Target, a DUF4262 domain-containing protein from Pseudomonadota: MDDYEQNIIDNVRDHGWFCTSVFGSDESDPSFSYSVGFTETLSAPEFIIFGLDTRLMHSMLWEVFRQIRDGKTIGDGERWSNLIEGFDCISRPVHSTNVIREYLNSAIWFWGDPVKKGMILLAYQLFWPGAKDGLYPWEPGSNELVCELQPILYLPNRALN

Starting minibinder: FKLKRPEDLTDEEAEAAALRIYREWVRSGDGMTIEELLEFAKGQSRRLYDALKRVYEREERKR

All structures and binding outcomes below were computed, and none was measured.

## Variant 1: position 1

p.Phe1Met was predicted to weaken binding. The binder's N-terminal Phe1 had only grazed target Arg101, yet with methionine there the complex could not be modelled reliably. So faint a contact did not explain the loss. The starting design remained the incumbent.

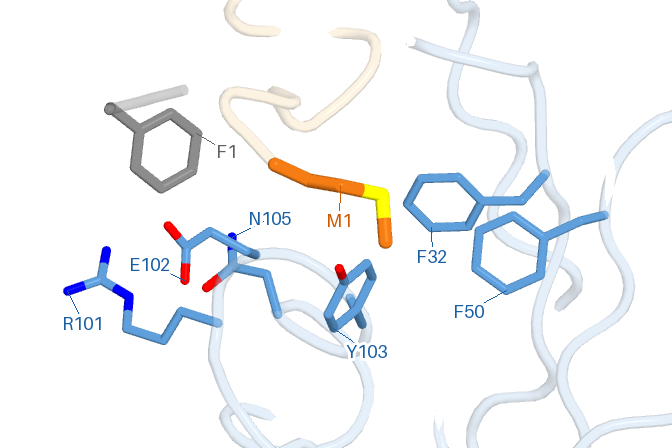
p.Phe1Met laid onto the earlier pose near target Arg101 and Glu102, with the old side chain gray, the new one orange and target residues blue. Dashes in these pictures mark polar contacts in a single prediction; a bond that most other predictions lack is treated as absent in the text.

## Variant 2: positions 7, 24, 27 and 48

With p.Glu7Ala + p.Glu24Ser + p.Arg27Met + p.Leu48Asn, predicted affinity fell sharply. Binder Glu24 had hydrogen-bonded to the backbone of target Thr54, and Arg27 had formed a salt bridge with target Asp53. Binder Glu7 and Leu48 had rested against target Tyr4 and Phe23, respectively. No dependable binding mode remained, and the blame could not be divided among the swaps.

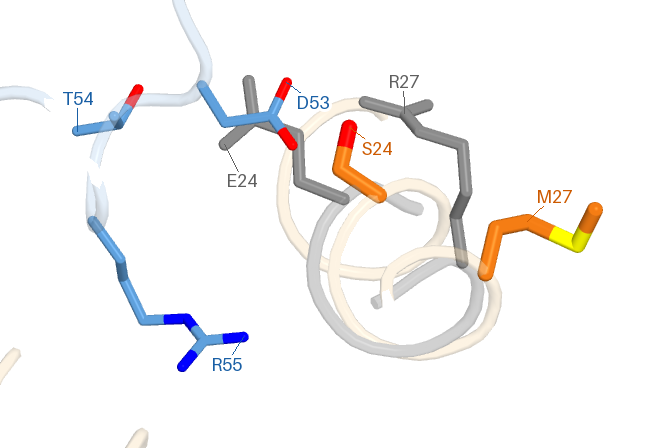
p.Glu24Ser and p.Arg27Met laid onto the earlier pose beside target Asp53, Thr54 and Arg55.

## Variant 3: positions 17 and 32

The predicted effect of p.Ala17Leu + p.Met32Leu on binding was strongly negative. Ala17, in the binder's first helix, had sat against target Phe23, while its loop residue Met32 lay along target Arg55. The variant's placement was uncertain. Leucine may have been too bulky for the alanine's spot, though either swap could have been responsible.

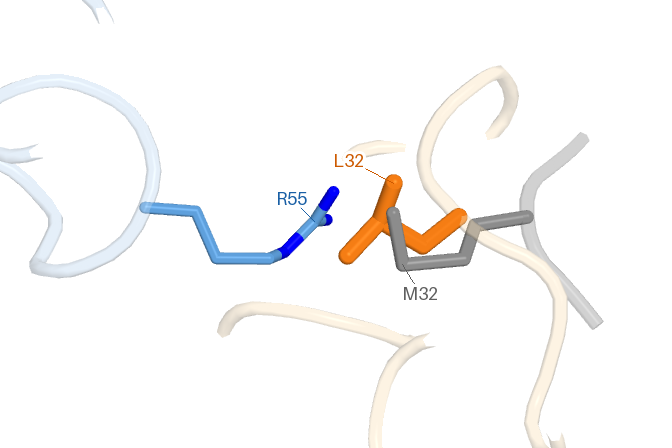
p.Met32Leu laid onto the earlier pose next to target Arg55.

## Variant 4: position 6

The model said p.Pro6Ile greatly weakened the interface. Pro6, in the binder's N-terminal loop, had leaned on target Tyr4, and the variant had no convincing docked structure. Proline restricts the backbone, so this version of the loop may have depended on its stiffness.

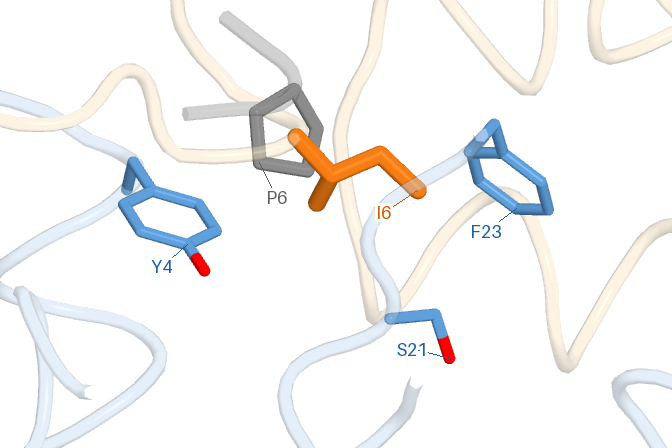
p.Pro6Ile laid onto the earlier pose near target Tyr4, Ser21 and Phe23.

## Variant 5: position 21

p.Ile21Val was predicted to strengthen binding greatly. In the binder's first helix, Ile21 had touched target Phe23, and valine kept that contact while adding target Thr54. Being one methylene smaller, it perhaps let the helix settle more snugly. Although binder Gln44 lost its hydrogen bond to the backbone of target Ser21, this variant became the incumbent.

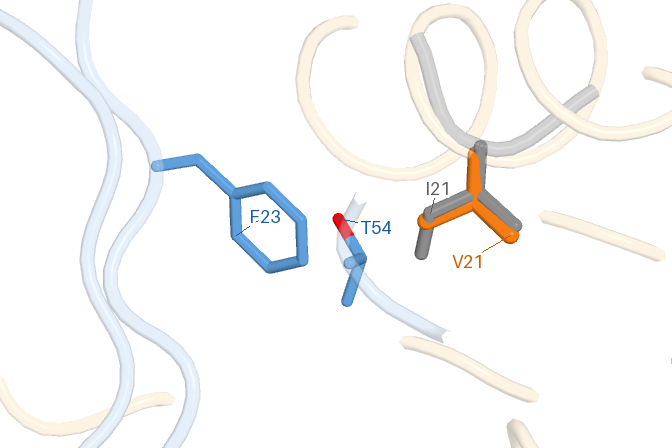
p.Ile21Val beside target Phe23 and Thr54.

## Variant 6: positions 24 and 37

When the binder carried p.Glu24Ile + p.Leu37Arg, its computed affinity dropped steeply. In the incumbent, Glu24 hydrogen-bonded to both the backbone and side chain of target Thr54, which isoleucine's side chain cannot do. Binder Leu37 had brushed target Arg55, so arginine risked charge repulsion there. Either could explain why the model found no trustworthy arrangement.

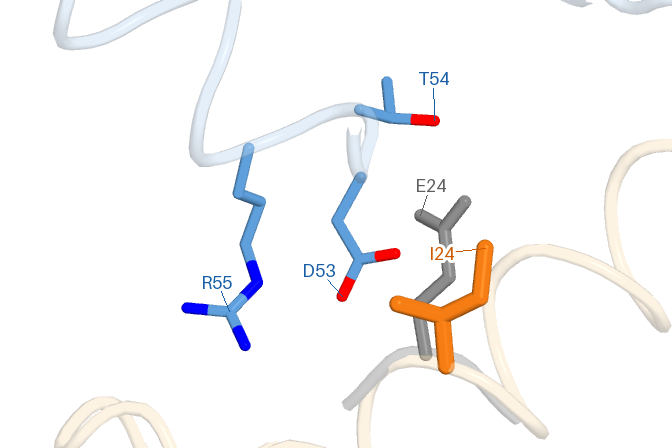
p.Glu24Ile laid onto the earlier pose by target Asp53, Thr54 and Arg55.

## Variant 7: positions 1, 2, 20 and 24

The modelled effect of p.Phe1Met + p.Lys2Leu + p.Arg20His + p.Glu24Met was heavily negative, leaving the binder without a clear placement. Its Phe1 had made no lasting contact, and Arg20 had only skimmed target Phe23, Gly24 and Ser31. The likelier costs were losing Lys2 against target Glu102 and Glu24's hydrogen bonds to target Thr54, but neither was isolated.

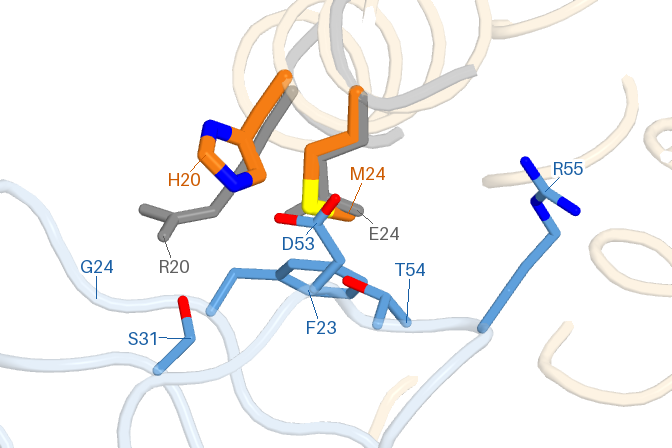
p.Glu24Met and p.Arg20His laid onto the earlier pose near target Phe23, Ser31, Asp53 and Thr54.

## Variant 8: positions 3 and 32

According to the model, p.Leu3Gly + p.Met32Glu strengthened the interface. Binder Leu3 had rested on target Glu102, whereas Gly3 hydrogen-bonded through its backbone to target Asn105. Glu32 turned methionine's simple contact with target Arg55 into a salt bridge.

Elsewhere, binder Trp25 reached target Arg55, and binder Phe1 settled against target Phe23 with a backbone-to-backbone hydrogen bond. Glycine's flexibility plausibly let the N-terminus move, although the credit belonged to the pair. Both swaps entered the incumbent.

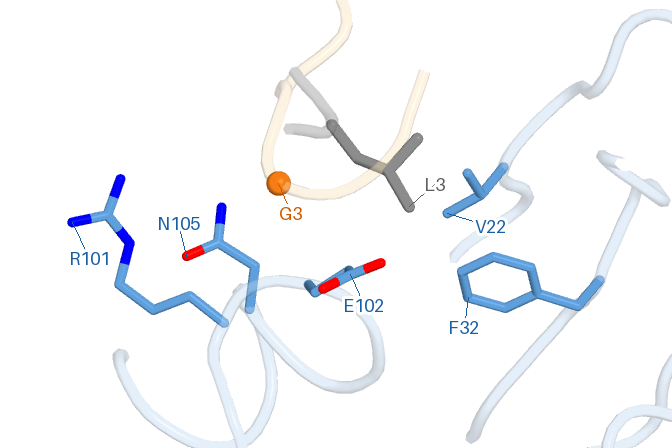
p.Leu3Gly near target Phe32, Glu102 and Asn105.

## Variant 9: positions 2, 20, 24 and 48

p.Lys2Asn + p.Arg20Leu + p.Glu24Arg + p.Leu48Phe was predicted to weaken binding severely. Binder Lys2 had been salt-bridged to target Glu102, Arg20 had hydrogen-bonded to target Ser31 and the Gly24 backbone, and Leu48 had touched target Phe23. Replacing Glu24 removed a like charge beside target Asp53 but put its bonds to target Thr54 at risk. No reliable complex emerged, perhaps because so many polar anchors changed together.

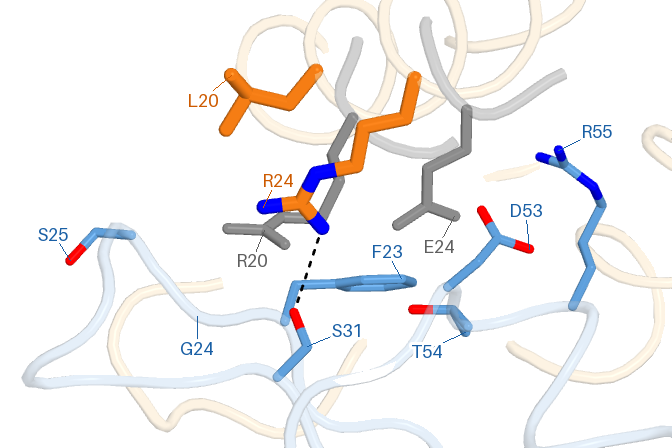
p.Glu24Arg and p.Arg20Leu near target Gly24, Ser31, Asp53 and Thr54.

## Variant 10: positions 6, 16, 28 and 40

Once the binder carried p.Pro6Ile + p.Ala16Arg + p.Ser28Ala + p.Phe40Trp, its predicted affinity rose. Ile6 kept proline's contact with target Tyr4 and added target Phe23. Arg16 reached the backbone of target Ser25, where alanine had made no lasting contact. In the second helix, Trp40 stayed against target Thr54 and Arg55 and hydrogen-bonded to target His58, which phenylalanine, lacking an indole NH, had merely touched.

In exchange, binder positions 28 and 30 lost their polar links to target Arg55, Leu48 left target Phe23, and Gln44 lost a bond to the target's Ser21 backbone. All four swaps joined the incumbent, with no single one proven responsible. Since p.Pro6Ile alone had fared badly, its effect apparently depended on the surrounding sequence.

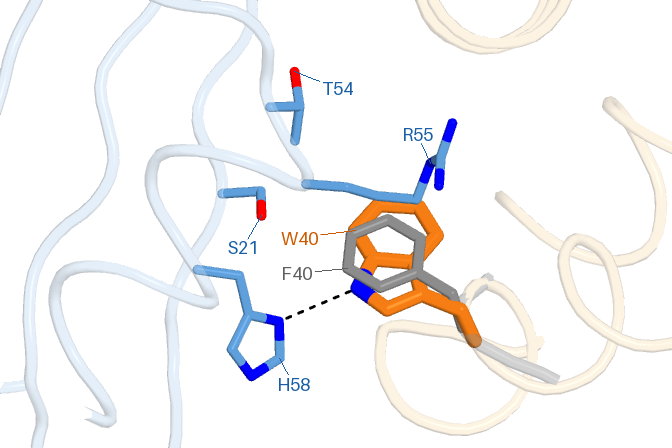
p.Phe40Trp beside target Thr54, Arg55 and His58.

## Variant 11: position 30

The computed effect of p.Asp30Glu on binding was roughly neutral. The binder's loop residue Asp30 by then only grazed target Arg55, and the longer glutamate found no steady partner. With Glu32 already pairing with that arginine, there was probably little to gain, and the incumbent stayed.

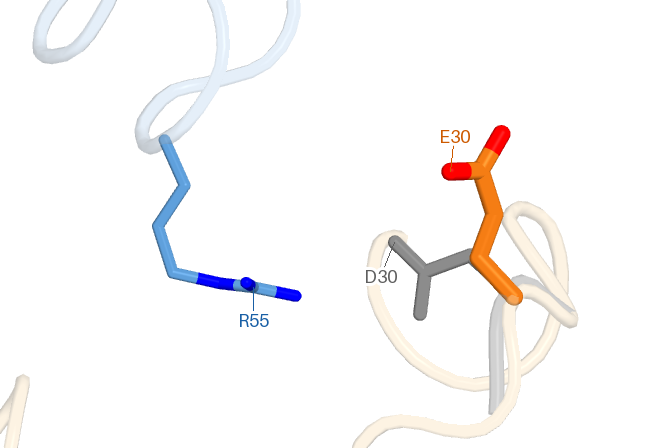
p.Asp30Glu near target Arg55.

## Variant 12: positions 1 and 16

The model said p.Phe1Met + p.Arg16Ala left the interface about as strong as before. Met1 reproduced both phenylalanine's contact and its backbone hydrogen bond with target Phe23. That may be why a swap that hurt the starting design was tolerated here. Ala16 gave up the bond to target Ser25, while binder Arg20 gained contact with target Phe23. Arg16 therefore looked dispensable, but the incumbent was kept.

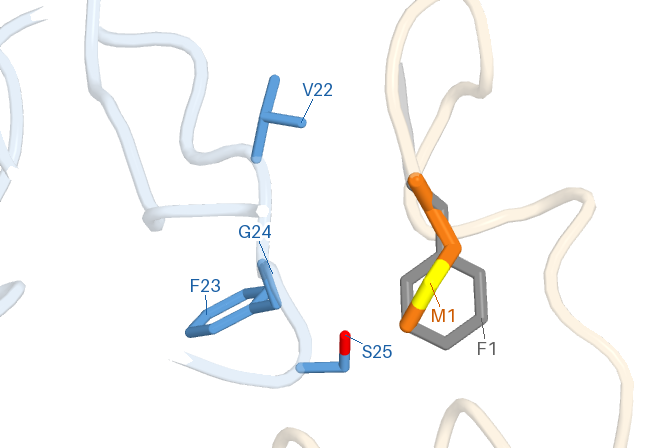
p.Phe1Met alongside target Val22, Phe23 and Gly24.

## Variant 13: positions 4, 20, 27 and 30

p.Lys4Leu + p.Arg20His + p.Arg27Tyr + p.Asp30Gln was predicted to weaken binding drastically, and the binder's position became uncertain. Its Lys4 and Asp30 had been marginal contacts of target Asn105 and Arg55. Suspicion fell more on the two lost arginines: histidine may be too short to replace Arg20's hydrogen bond to target Ser31, and tyrosine cannot reproduce Arg27's salt bridge to target Asp53.

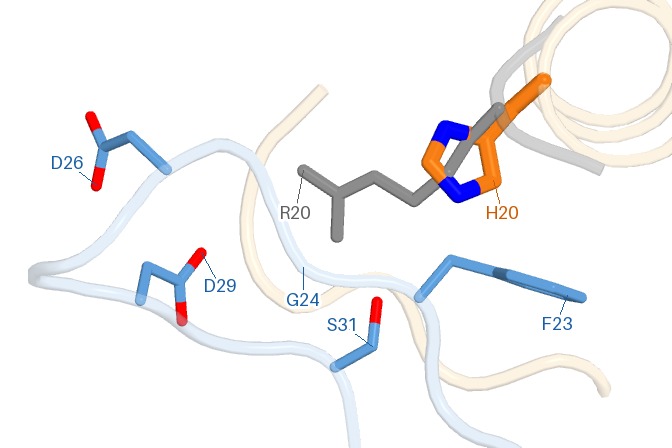
p.Arg20His near target Phe23, Asp26, Asp29 and Ser31.

## Variant 14: positions 24 and 45

With p.Glu24Gln + p.Ser45Ile in the binder, expected affinity fell a long way, and no credible complex was modelled. Glutamine keeps glutamate's shape and removes the charge next to target Asp53, but may accept hydrogen bonds from target Thr54 less well. Alternatively, isoleucine may have crowded target Tyr4, which the binder's small Ser45 had touched.

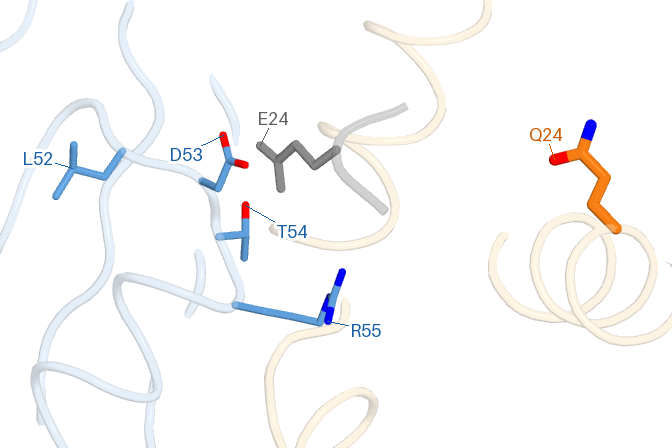
p.Glu24Gln laid onto the earlier pose beside target Leu52, Asp53, Thr54 and Arg55.

## Variant 15: positions 6 and 20

The predicted effect of p.Ile6Gln + p.Arg20Trp was sharply negative, with no well-defined binding mode. Binder Ile6 had contacted the rings of target Tyr4 and Phe23, which polar glutamine probably suited less. Tryptophan, meanwhile, replaced the flexible Arg20 that bonded to target Ser31 with a rigid ring beside an acidic loop.

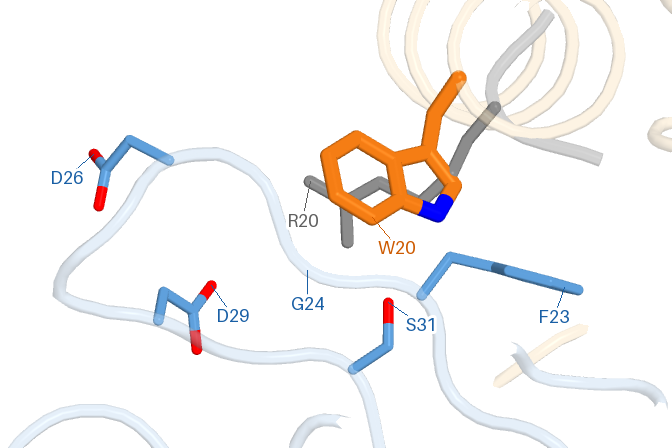
p.Arg20Trp near target Phe23, Asp26, Asp29 and Ser31.

## Variant 16: positions 7 and 17

In the model, p.Glu7Ala + p.Ala17Val weakened the interface badly, and the binder could not be placed with confidence. Its Glu7 had lain against target Tyr4, and Ala17 against target Phe23. Alanine offers less surface to the tyrosine, while branched valine suits a helix less and may have crowded the phenylalanine. Neither swap was tested alone.

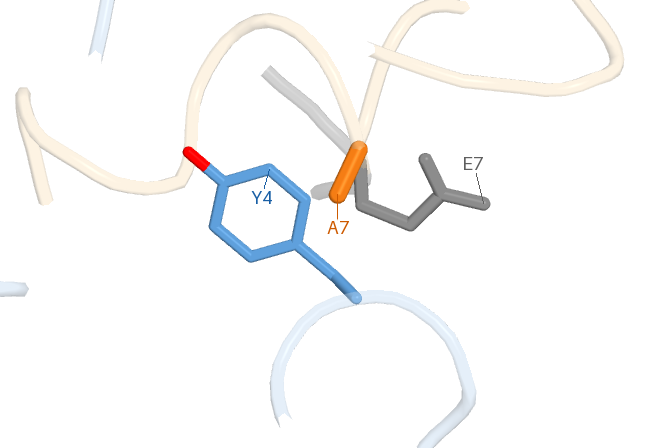
p.Glu7Ala next to target Tyr4.

## The resulting design

The best design was variant 10, with a confidently modelled interface and far better predicted binding than the start. It carried p.Leu3Gly + p.Pro6Ile + p.Ala16Arg + p.Ile21Val + p.Ser28Ala + p.Met32Glu + p.Phe40Trp.

Final sequence: FKGKRIEDLTDEEAERAALRVYREWVRAGDGETIEELLEWAKGQSRRLYDALKRVYEREERKR

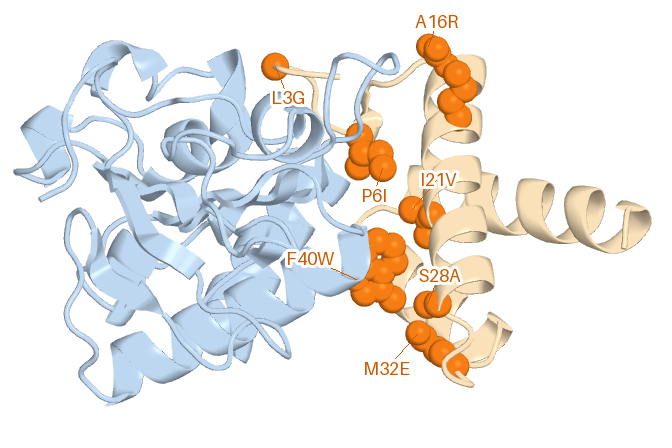
The whole final complex, with the target pale blue, the binder pale orange and side chains that differ from the start as orange spheres.

The predictions favored compact nonpolar side chains around target Phe23: binder Ala17 and especially Val21, the only gain traced to a single swap. They also favored a flexible Gly3 near target Asn105, with Phe or Met at position 1 and Ile6 spanning target Tyr4 and Phe23, the latter only in the later sequence context.

Along target residues 53 to 58, the preferred partners were binder Arg27 for Asp53, Glu24 for Thr54, Glu32 for Arg55 and Trp40 for His58. Binder Arg20 supplied a long hydrogen-bond donor for target Ser31, while Lys2, Arg5, Gly43 and Gln44 made further contacts. Positions 16 and 30 looked more forgiving.

The predictions argued against enlarging Ala17 or replacing Lys2, Glu7, Arg20, Arg27, Leu48 or Glu24, despite the like charge beside the last. Every variant that did so fared far worse, though always with other swaps present.